# Worked Example: Refining a Two-Helix Minibinder Against a Phage Tail Assembly Protein

The target was a phage tail assembly protein from Pseudomonadota; the sequence used may be a single domain of it. The binder was a minibinder of 64 residues.

Target sequence: MSKQATAEVELDSPIKRDGGDVTTLTLRKPMSGELRGLSLADLLNLEVDAITRVLPRISTPVLTEQEARNMDPADLVACGGEISSFLLPKRLKG

Starting binder sequence: SEEESEEDEEELIQEILLLRKLIRNIAKKIKRVSKMEGSERRDKAIEKLMEIREKYIEILEALQ

A model of the two together, with the target as the first chain:
């Protein structure tokens, strides 16, 4: 049985939806398929375009691209921090 | 363990260089954002960037 690494991000600015606001995102470690077309260096450097493109691929609930692009900057950076933690070389992770 | 120590040393050097570059780049982002018009959202973004930069620094210090 394999377990997939995940991280939770509590949103300072909930994402509005018809069924109720999204207040927490669960992010899973991106695998090679989810990184297709994205630069690892850009994600580790917290580049906004890279974070907004990977989030719809790894978030629960699944975000739209528009939702990711419209996220509060602090929440976006928090997501980027968790993503970078997944992607750092093994020696560099705690 | 005592895996091929020369390869491990080179890998460690590259990891240290990567972390230093990431820390420097985050510091530049913080400086750029700090020059923008002040707002609660700007301040929160700076706080998160500082937290991530501190995390990278702690990892770097553990390698040295």
């Amino acid at each position: 049985m394999s377990k997939q690494a995940t991280a939770e991000v509590e949103l300072d600015s909930p994402i509005k939806r018809d069924g109720g606001d999204v207040t927490t995102l669960t992010l899973r470690k991106p695998m090679s398929g989810e990184l297709r077309g994205l630069s690892l260096a850009d994600l580790l450097n917290l580049e906004v375009d890279a974070i907004t493109r990977v989030l719809p691929r790894i978030s629960t609930p699944v975000l739209t691209e528009q939702e990711a692009r419209n996220m509060d900057p602090a929440d976006l950076v928090a997501c980027g921090g968790e993503i970078s933690s997944f992607l750092l070389p093994k020696r560099l992770k705690g | 363990s005592e895996e091929e120590s020369e390869e491990d040393e080179e890998e460690l050097i590259q990891e240290i260089l990567l972390l230093r570059k990431l820390i420097r780049n985050i510091a530049k982002k913080i400086k750029r954002v700090s020059k923008m018009e002040g707002s609660e959202r700007r301040d929160k973004a700076i706080e998160k960037l500082m937290e991530i930069r501190e995390k990278y620094i702690e990892i770097l210090e553990a390698l040295q």

Every structure and every outcome below was computed, not measured, so real experiments could tell a different story about binding.

The binder met the target with two helices. In the starting model, helix 1 ran beside the target's Leu44, Asn45 and Leu46 and reached Pro89, Arg91 and Leu92. Helix 2 lay along the target's Pro73, Val77, Ala78 and Gly81. The site was therefore a nonpolar surface edged with charge: Glu47 and Asp72 were acidic, Arg91 basic. Each candidate below was compared with the parent, meaning the best design so far.

## 1. E4L

Introduced into this binder, E4L was predicted to be a neutral change for binding, and the parent was kept. Residue 4 sits near the start of helix 1. Glu4 had no steady contact with the target, and neither did Leu4. With nothing nearby to meet, the swap from acidic to nonpolar probably had little to act on.

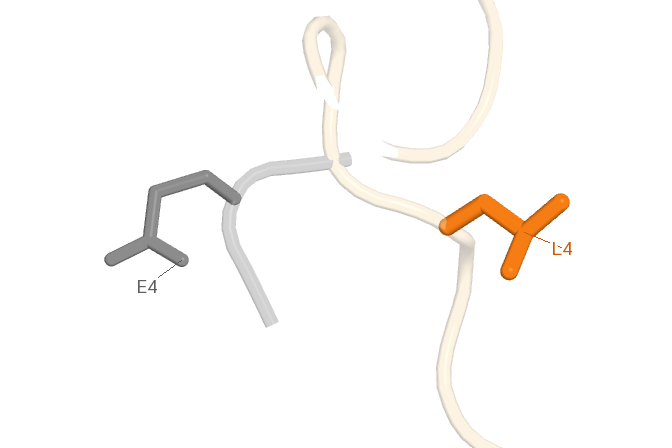
E4L in close-up, with the old side chain gray and the new one orange; target residues, blue where drawn, are too distant to appear. The close-ups each come from a single predicted structure, whose polar contacts are dashed; some don't hold up in repeat predictions, and the text doesn't count them.

## 2. I52V

This candidate was tagged I52V; the binder was now predicted to bind the target more readily, and it became the parent. In helix 2, Ile52 had touched the target's Leu46, Val77 and Gly81, whereas Val52 kept only Leu46. Tyr56 gained packing against Ser84, but Lys29 lost a hydrogen bond to the backbone of Asn45 and Arg41 lost its packing on Asp72. The contacts do not explain the gain.

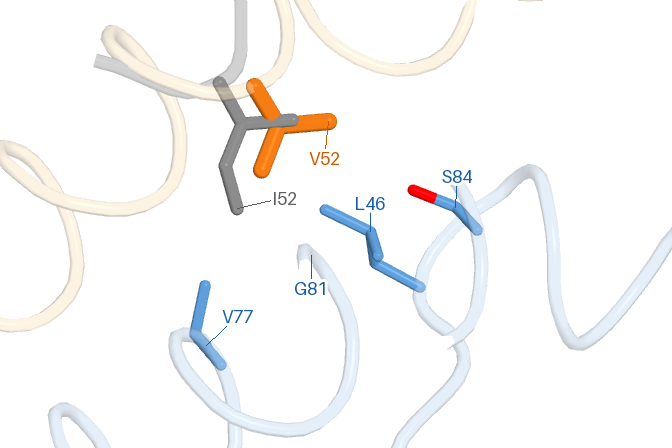
I52V beside the target's Leu46, Val77, Gly81 and Ser84.

## 3. L18P, K48E and L49Y

On the matter of L18P, K48E and L49Y together, predicted binding suffered, so none was carried forward. Residue 18, in helix 1, had no steady target contact before or after. In helix 2, Glu48 still packed on the target's Ala74 and Val77 and added Ala78, while Tyr49 kept Val77 and added Leu46. Glu15 lost its packing on Arg91. One likely contributor is charge, since Glu48 brought a negative group close to the target's acidic Asp12, but the trio cannot be separated.

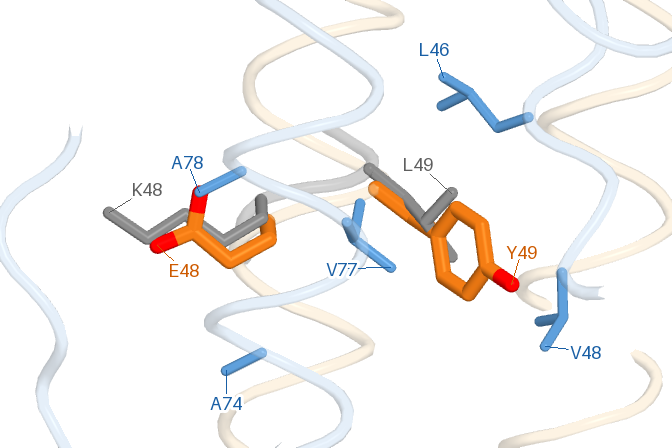
K48E and L49Y beside the target's Leu46, Val48, Ala74, Val77 and Ala78.

## 4. A45L

A45L made predicted binding much stronger, and it was carried into the new parent. Ala45, in helix 2, had touched only the target's Pro73. Leu45 packed on Pro73, Ala74 and Val77, and nearby Lys44 now formed a salt bridge with Asp12. The likely reason is size: a larger nonpolar side chain covers more of this nonpolar patch.

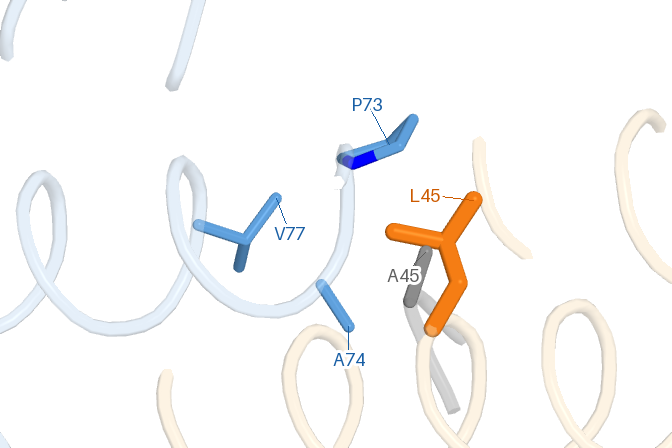
A45L against the target's Pro73, Ala74 and Val77.

## 5. L45Y

Following L45Y, predicted binding to the target was essentially unaltered, and the parent kept Leu45. Tyr45 still packed on the target's Pro73 and Val77 but gave up Ala74. Tyrosine is also large and mostly nonpolar, which may be why it served about as well here.

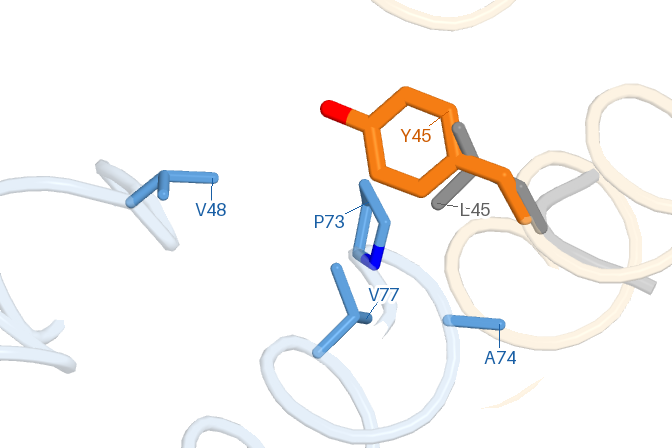
L45Y beside the target's Val48, Pro73, Ala74 and Val77.

## 6. K29W

If K29W were made, binding of this binder to the target would probably be badly compromised, so the parent stayed as it was. Lys29, in helix 1, had formed a salt bridge with the target's Glu47. Trp29 packed on Leu46 instead. The new nonpolar contact apparently did not repay the loss of a positive charge beside an acidic residue.

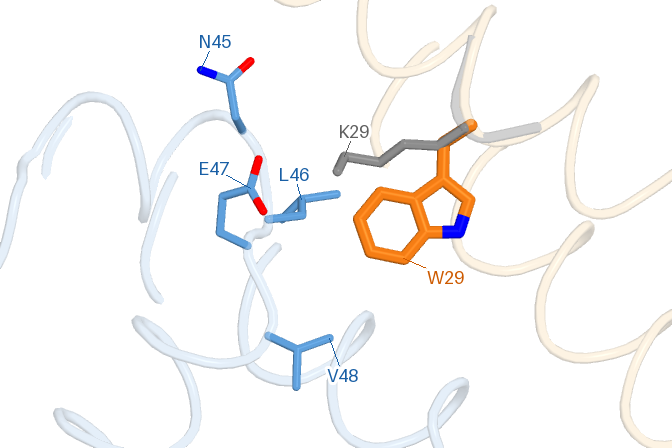
K29W beside the target's Asn45, Leu46, Glu47 and Val48.

## 7. L12N, E15L and K55M

Introduced into this binder together, L12N, E15L and K55M were predicted to be an improvement for binding, and all three entered the parent. In helix 1, Leu12 had only grazed the target's Arg91, and Asn12 made no steady contact. Glu15 exchanged a salt bridge with Arg91 and packing on Leu92 for Leu15's packing on Pro89. In helix 2, Lys55 had hydrogen-bonded to Ser85, while Met55 packed on Ser84 and Ser85. Better nonpolar matching may have helped, but the credit cannot be divided among the three.

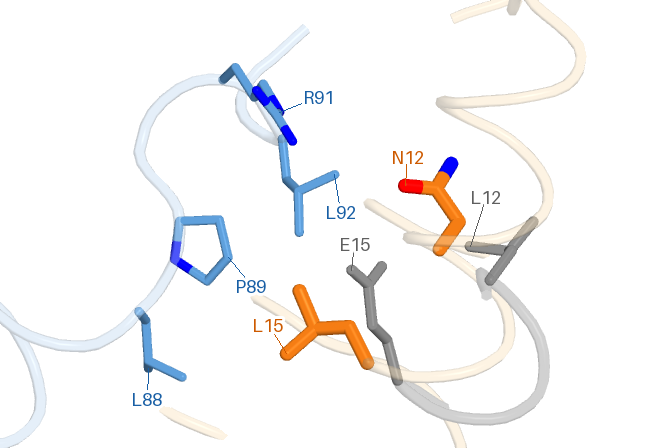
L12N and E15L beside the target's Leu88, Pro89, Arg91 and Leu92.

## 8. D8Q

This candidate was tagged D8Q; the binder was predicted to bind the target about as before, and Asp8 was retained. Asp8, in helix 1, had no steady target contact, whereas Gln8 packed on Arg91. Asn12 also gained a hydrogen bond to Arg91, and Ile59 gained packing on Leu92. These additions brought no predicted benefit, perhaps because such contacts at the edge of the site count for little.

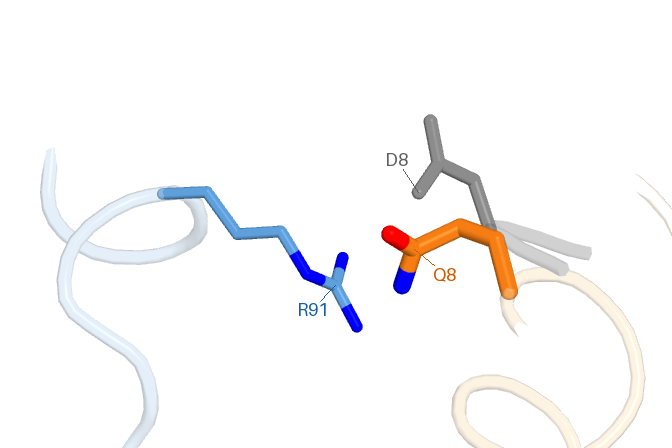
D8Q beside the target's Arg91.

## 9. L22W, M55H and Y56S

On the matter of L22W, M55H and Y56S together, predicted binding suffered greatly, and the parent was unchanged. Leu22, in helix 1, had packed on the target's Leu44 and Asn45. In helix 2, Met55 had packed on Ser84 and Ser85, while Tyr56 had hydrogen-bonded to Ser84 and to the backbone of Leu44, and packed on Ser84 and Leu88. The model did not place the altered binder reliably, so its new contacts cannot be read. Losing the aromatic ring at 56 may have hurt, but the three mutations were never separated.

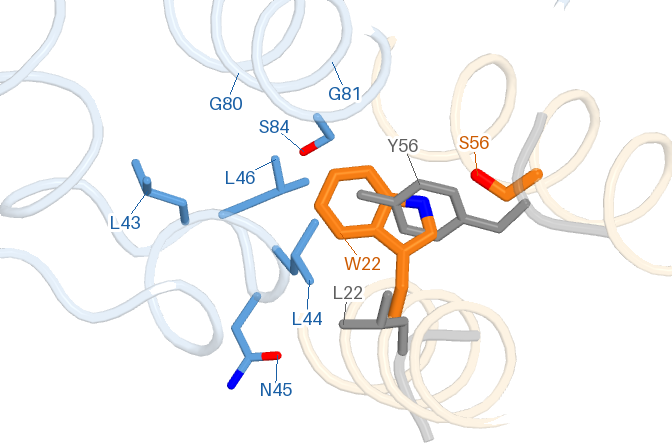
L22W and Y56S near the target's Leu43, Leu44, Asn45, Leu46, Gly80, Gly81 and Ser84.

## 10. L49Y

L49Y was predicted to make binding no different, so Leu49 remained in the parent. Leu49, in helix 2, had packed on the target's Val77; Tyr49 kept that contact and added Leu46. Elsewhere, Ile59 gained Leu92 and Leu45 lost Ala74. Both side chains offer a large nonpolar surface, which may explain the tie. It also suggests that L49Y was not the main fault in the third candidate, although the parent had changed since.

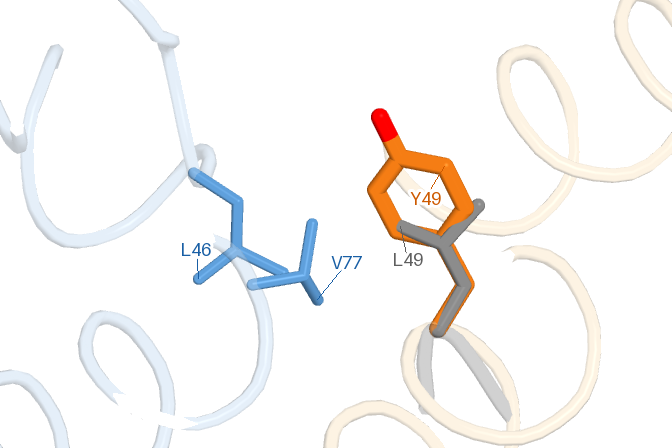
L49Y beside the target's Leu46 and Val77.

## 11. I26V, L45I and K48L

Following I26V, L45I and K48L together, predicted binding to the target was greatly reduced, and none was kept. In helix 1, Ile26 had packed on the target's Leu46, a contact the smaller Val26 lost. In helix 2, Ile45 kept Pro73 and Ala74 but lost Val77, while Leu48 kept Ala74 and Val77 and added Ala78. Weaker nonpolar packing at 26 and 45 is a possible cause, though no single mutation can be blamed.

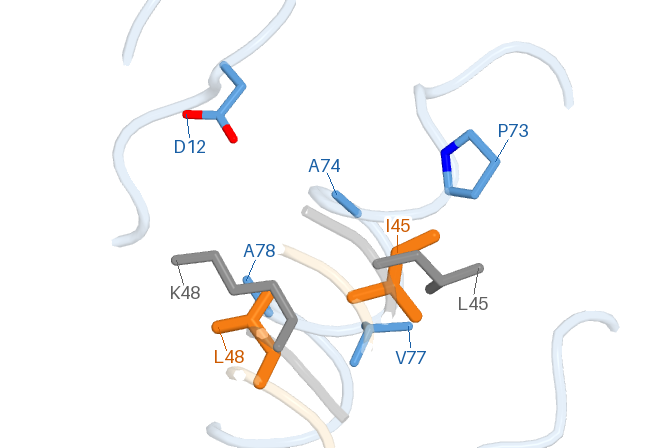
K48L and L45I beside the target's Asp12, Pro73, Ala74, Val77 and Ala78.

## 12. D8E, K35R and R41G

If D8E, K35R and R41G were made together, binding of this binder to the target would probably be almost untouched; the parent was retained. In helix 1, Glu8 only brushed Arg91, and residue 35 had no steady contact in either form. In helix 2, Arg41 had formed a salt bridge with the target's Asp72, which Gly41 could not. That salt bridge may therefore contribute little, unless another mutation hid its loss.

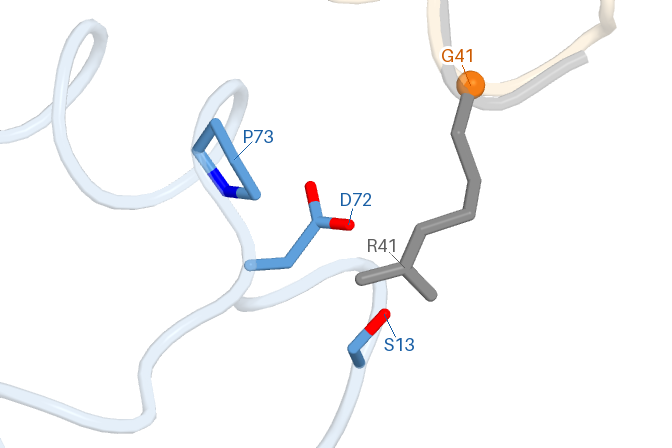
R41G near the target's Ser13, Asp72 and Pro73.

## 13. L15M, K29N and K48M

Introduced into this binder together, L15M, K29N and K48M were predicted to be a severe setback for binding, and none was adopted. In helix 1, Met15 moved its packing from the target's Pro89 to Leu88 and Leu92, while Asn29 lost the salt bridge with Glu47. In helix 2, Met48 kept Ala74 and Val77 and added Ala78. The loss of positive charge at 29 is a plausible cause, in line with K29W, but the trio leaves this open.

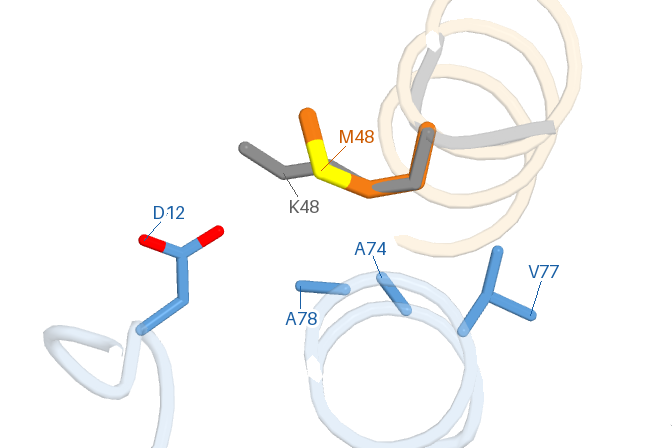
K48M beside the target's Asp12, Ala74, Val77 and Ala78.

## 14. L18Y, L22I and L45E

This candidate was tagged L18Y, L22I and L45E; the binder was now predicted to bind the target far less readily, and the parent stood. In helix 1, Tyr18 packed on the target's Leu44, which Leu18 had only grazed, while Ile22 kept Leu44 but lost Asn45. In helix 2, Glu45 kept Pro73 and Ala74 but lost Val77. Lys29 gained Leu46 and Ile59 gained Leu92, while Leu15 lost Pro89 and Tyr56 lost its packing on Ser84. A charged group on the nonpolar patch at 45 is a likely contributor, though not an isolated one.

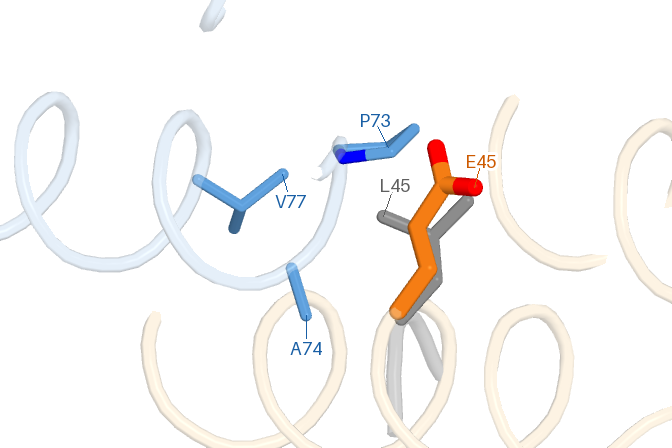
L45E against the target's Pro73, Ala74 and Val77.

## 15. L15V, K29V and R41I

On the matter of L15V, K29V and R41I together, predicted binding suffered heavily, and the parent was unchanged. Leu15 had packed on the target's Pro89, Lys29 had paired with Glu47, and Arg41 had paired with Asp72. The altered binder had no dependable modelled position, so its new contacts say nothing. Removing the charge at 29 may again have mattered, but the mutations came together.

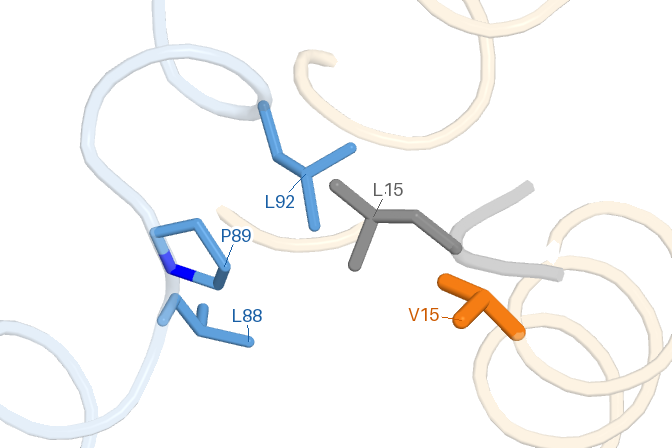
L15V near the target's Leu88, Pro89 and Leu92.

## 16. K48L

K48L made predicted binding weaker, so Lys48 was kept. In helix 2, Lys48 had packed on the target's Ala74 and Val77; Leu48 packed on Ala74 and Ala78, and neighboring Lys44 lost its salt bridge with Asp12. Here the mutation stood alone. A positive charge near acidic Asp12 probably suits this position better than a purely nonpolar side chain.

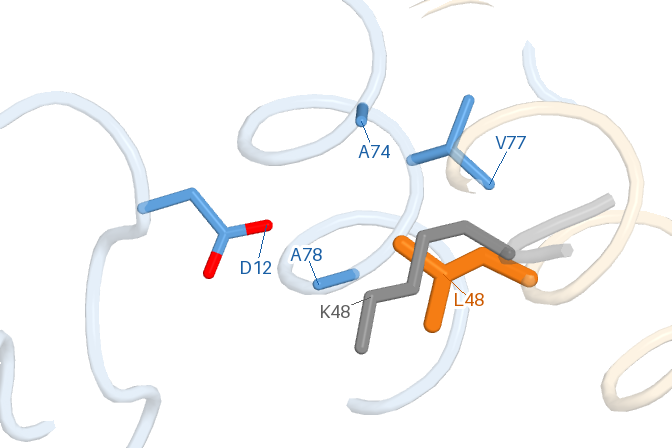
K48L beside the target's Asp12, Ala74, Val77 and Ala78.

## 17. D8Q, K44R and I59M

Following D8Q, K44R and I59M together, predicted binding to the target was enhanced, and all three were carried forward. In helix 1, Gln8 only brushed Arg91, while Asn12 gained a hydrogen bond to it. In helix 2, Arg44 kept the salt bridge with the target's Asp12 and added packing on Asp12 and Ala74. Met59 packed on Leu88, Leu92 and Lys93, where Ile59 had only grazed Leu88. D8Q alone had been neutral, so the gain more likely came from K44R, I59M or both, perhaps through their broader contacts.

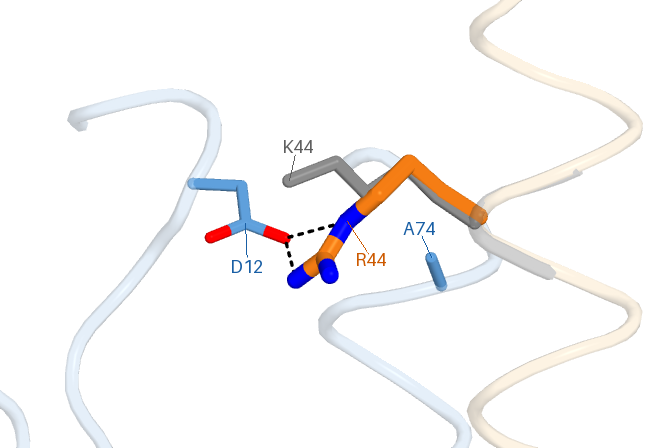
K44R beside the target's Asp12 and Ala74.

## The Best Design

This last candidate was the best overall, predicted to bind far better than the starting design. It carried D8Q, L12N, E15L, K44R, A45L, I52V, K55M and I59M.

Final binder sequence: SEEESEEQEEENIQLILLLRKLIRNIAKKIKRVSKMEGSERRDRLIEKLMEVREMYIEMLEALQ

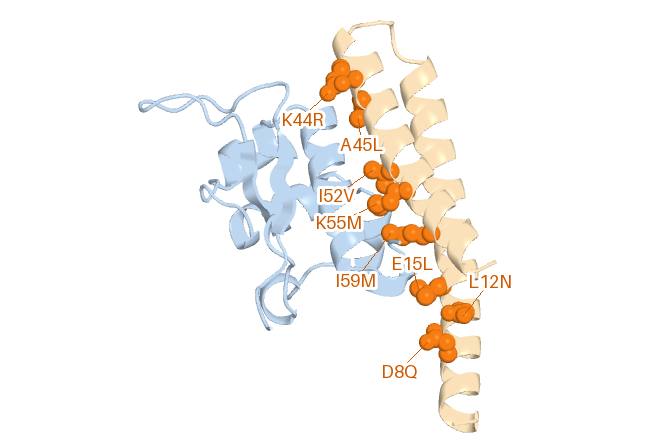
The whole final complex, with the target pale blue, the binder pale orange, and the side chains that differ from the start shown as orange spheres.

## What This Target Wants from a Binder

The predictions favor a large nonpolar side chain at 45, over the target's Pro73, Ala74 and Val77. Leucine far outdid alanine, and tyrosine matched leucine; isoleucine and glutamate appeared only in failed combinations. Position 49, over Val77, accepted leucine or tyrosine.

Lysine is favored at 29, facing Glu47: tryptophan alone was a large predicted loss, and asparagine and valine appeared only in poor combinations. Lysine is also favored at 48, where leucine alone was worse. A basic residue at 44 suits Asp12, with arginine promising but not isolated.

Leu15 and Met59 offer nonpolar contact near Leu88, Pro89 and Leu92, though each arrived with other mutations. Leu22, Ile26 and Tyr56 are best left alone, as their replacements were tested only in failed groups. Val52 was favored over isoleucine for reasons the contacts do not show.

Positions 4 and 8 appear tolerant, and the salt bridge from Arg41 to Asp72 may be dispensable. The main things to avoid are losing the positive charge at 29 or 48, and shrinking the side chain at 45.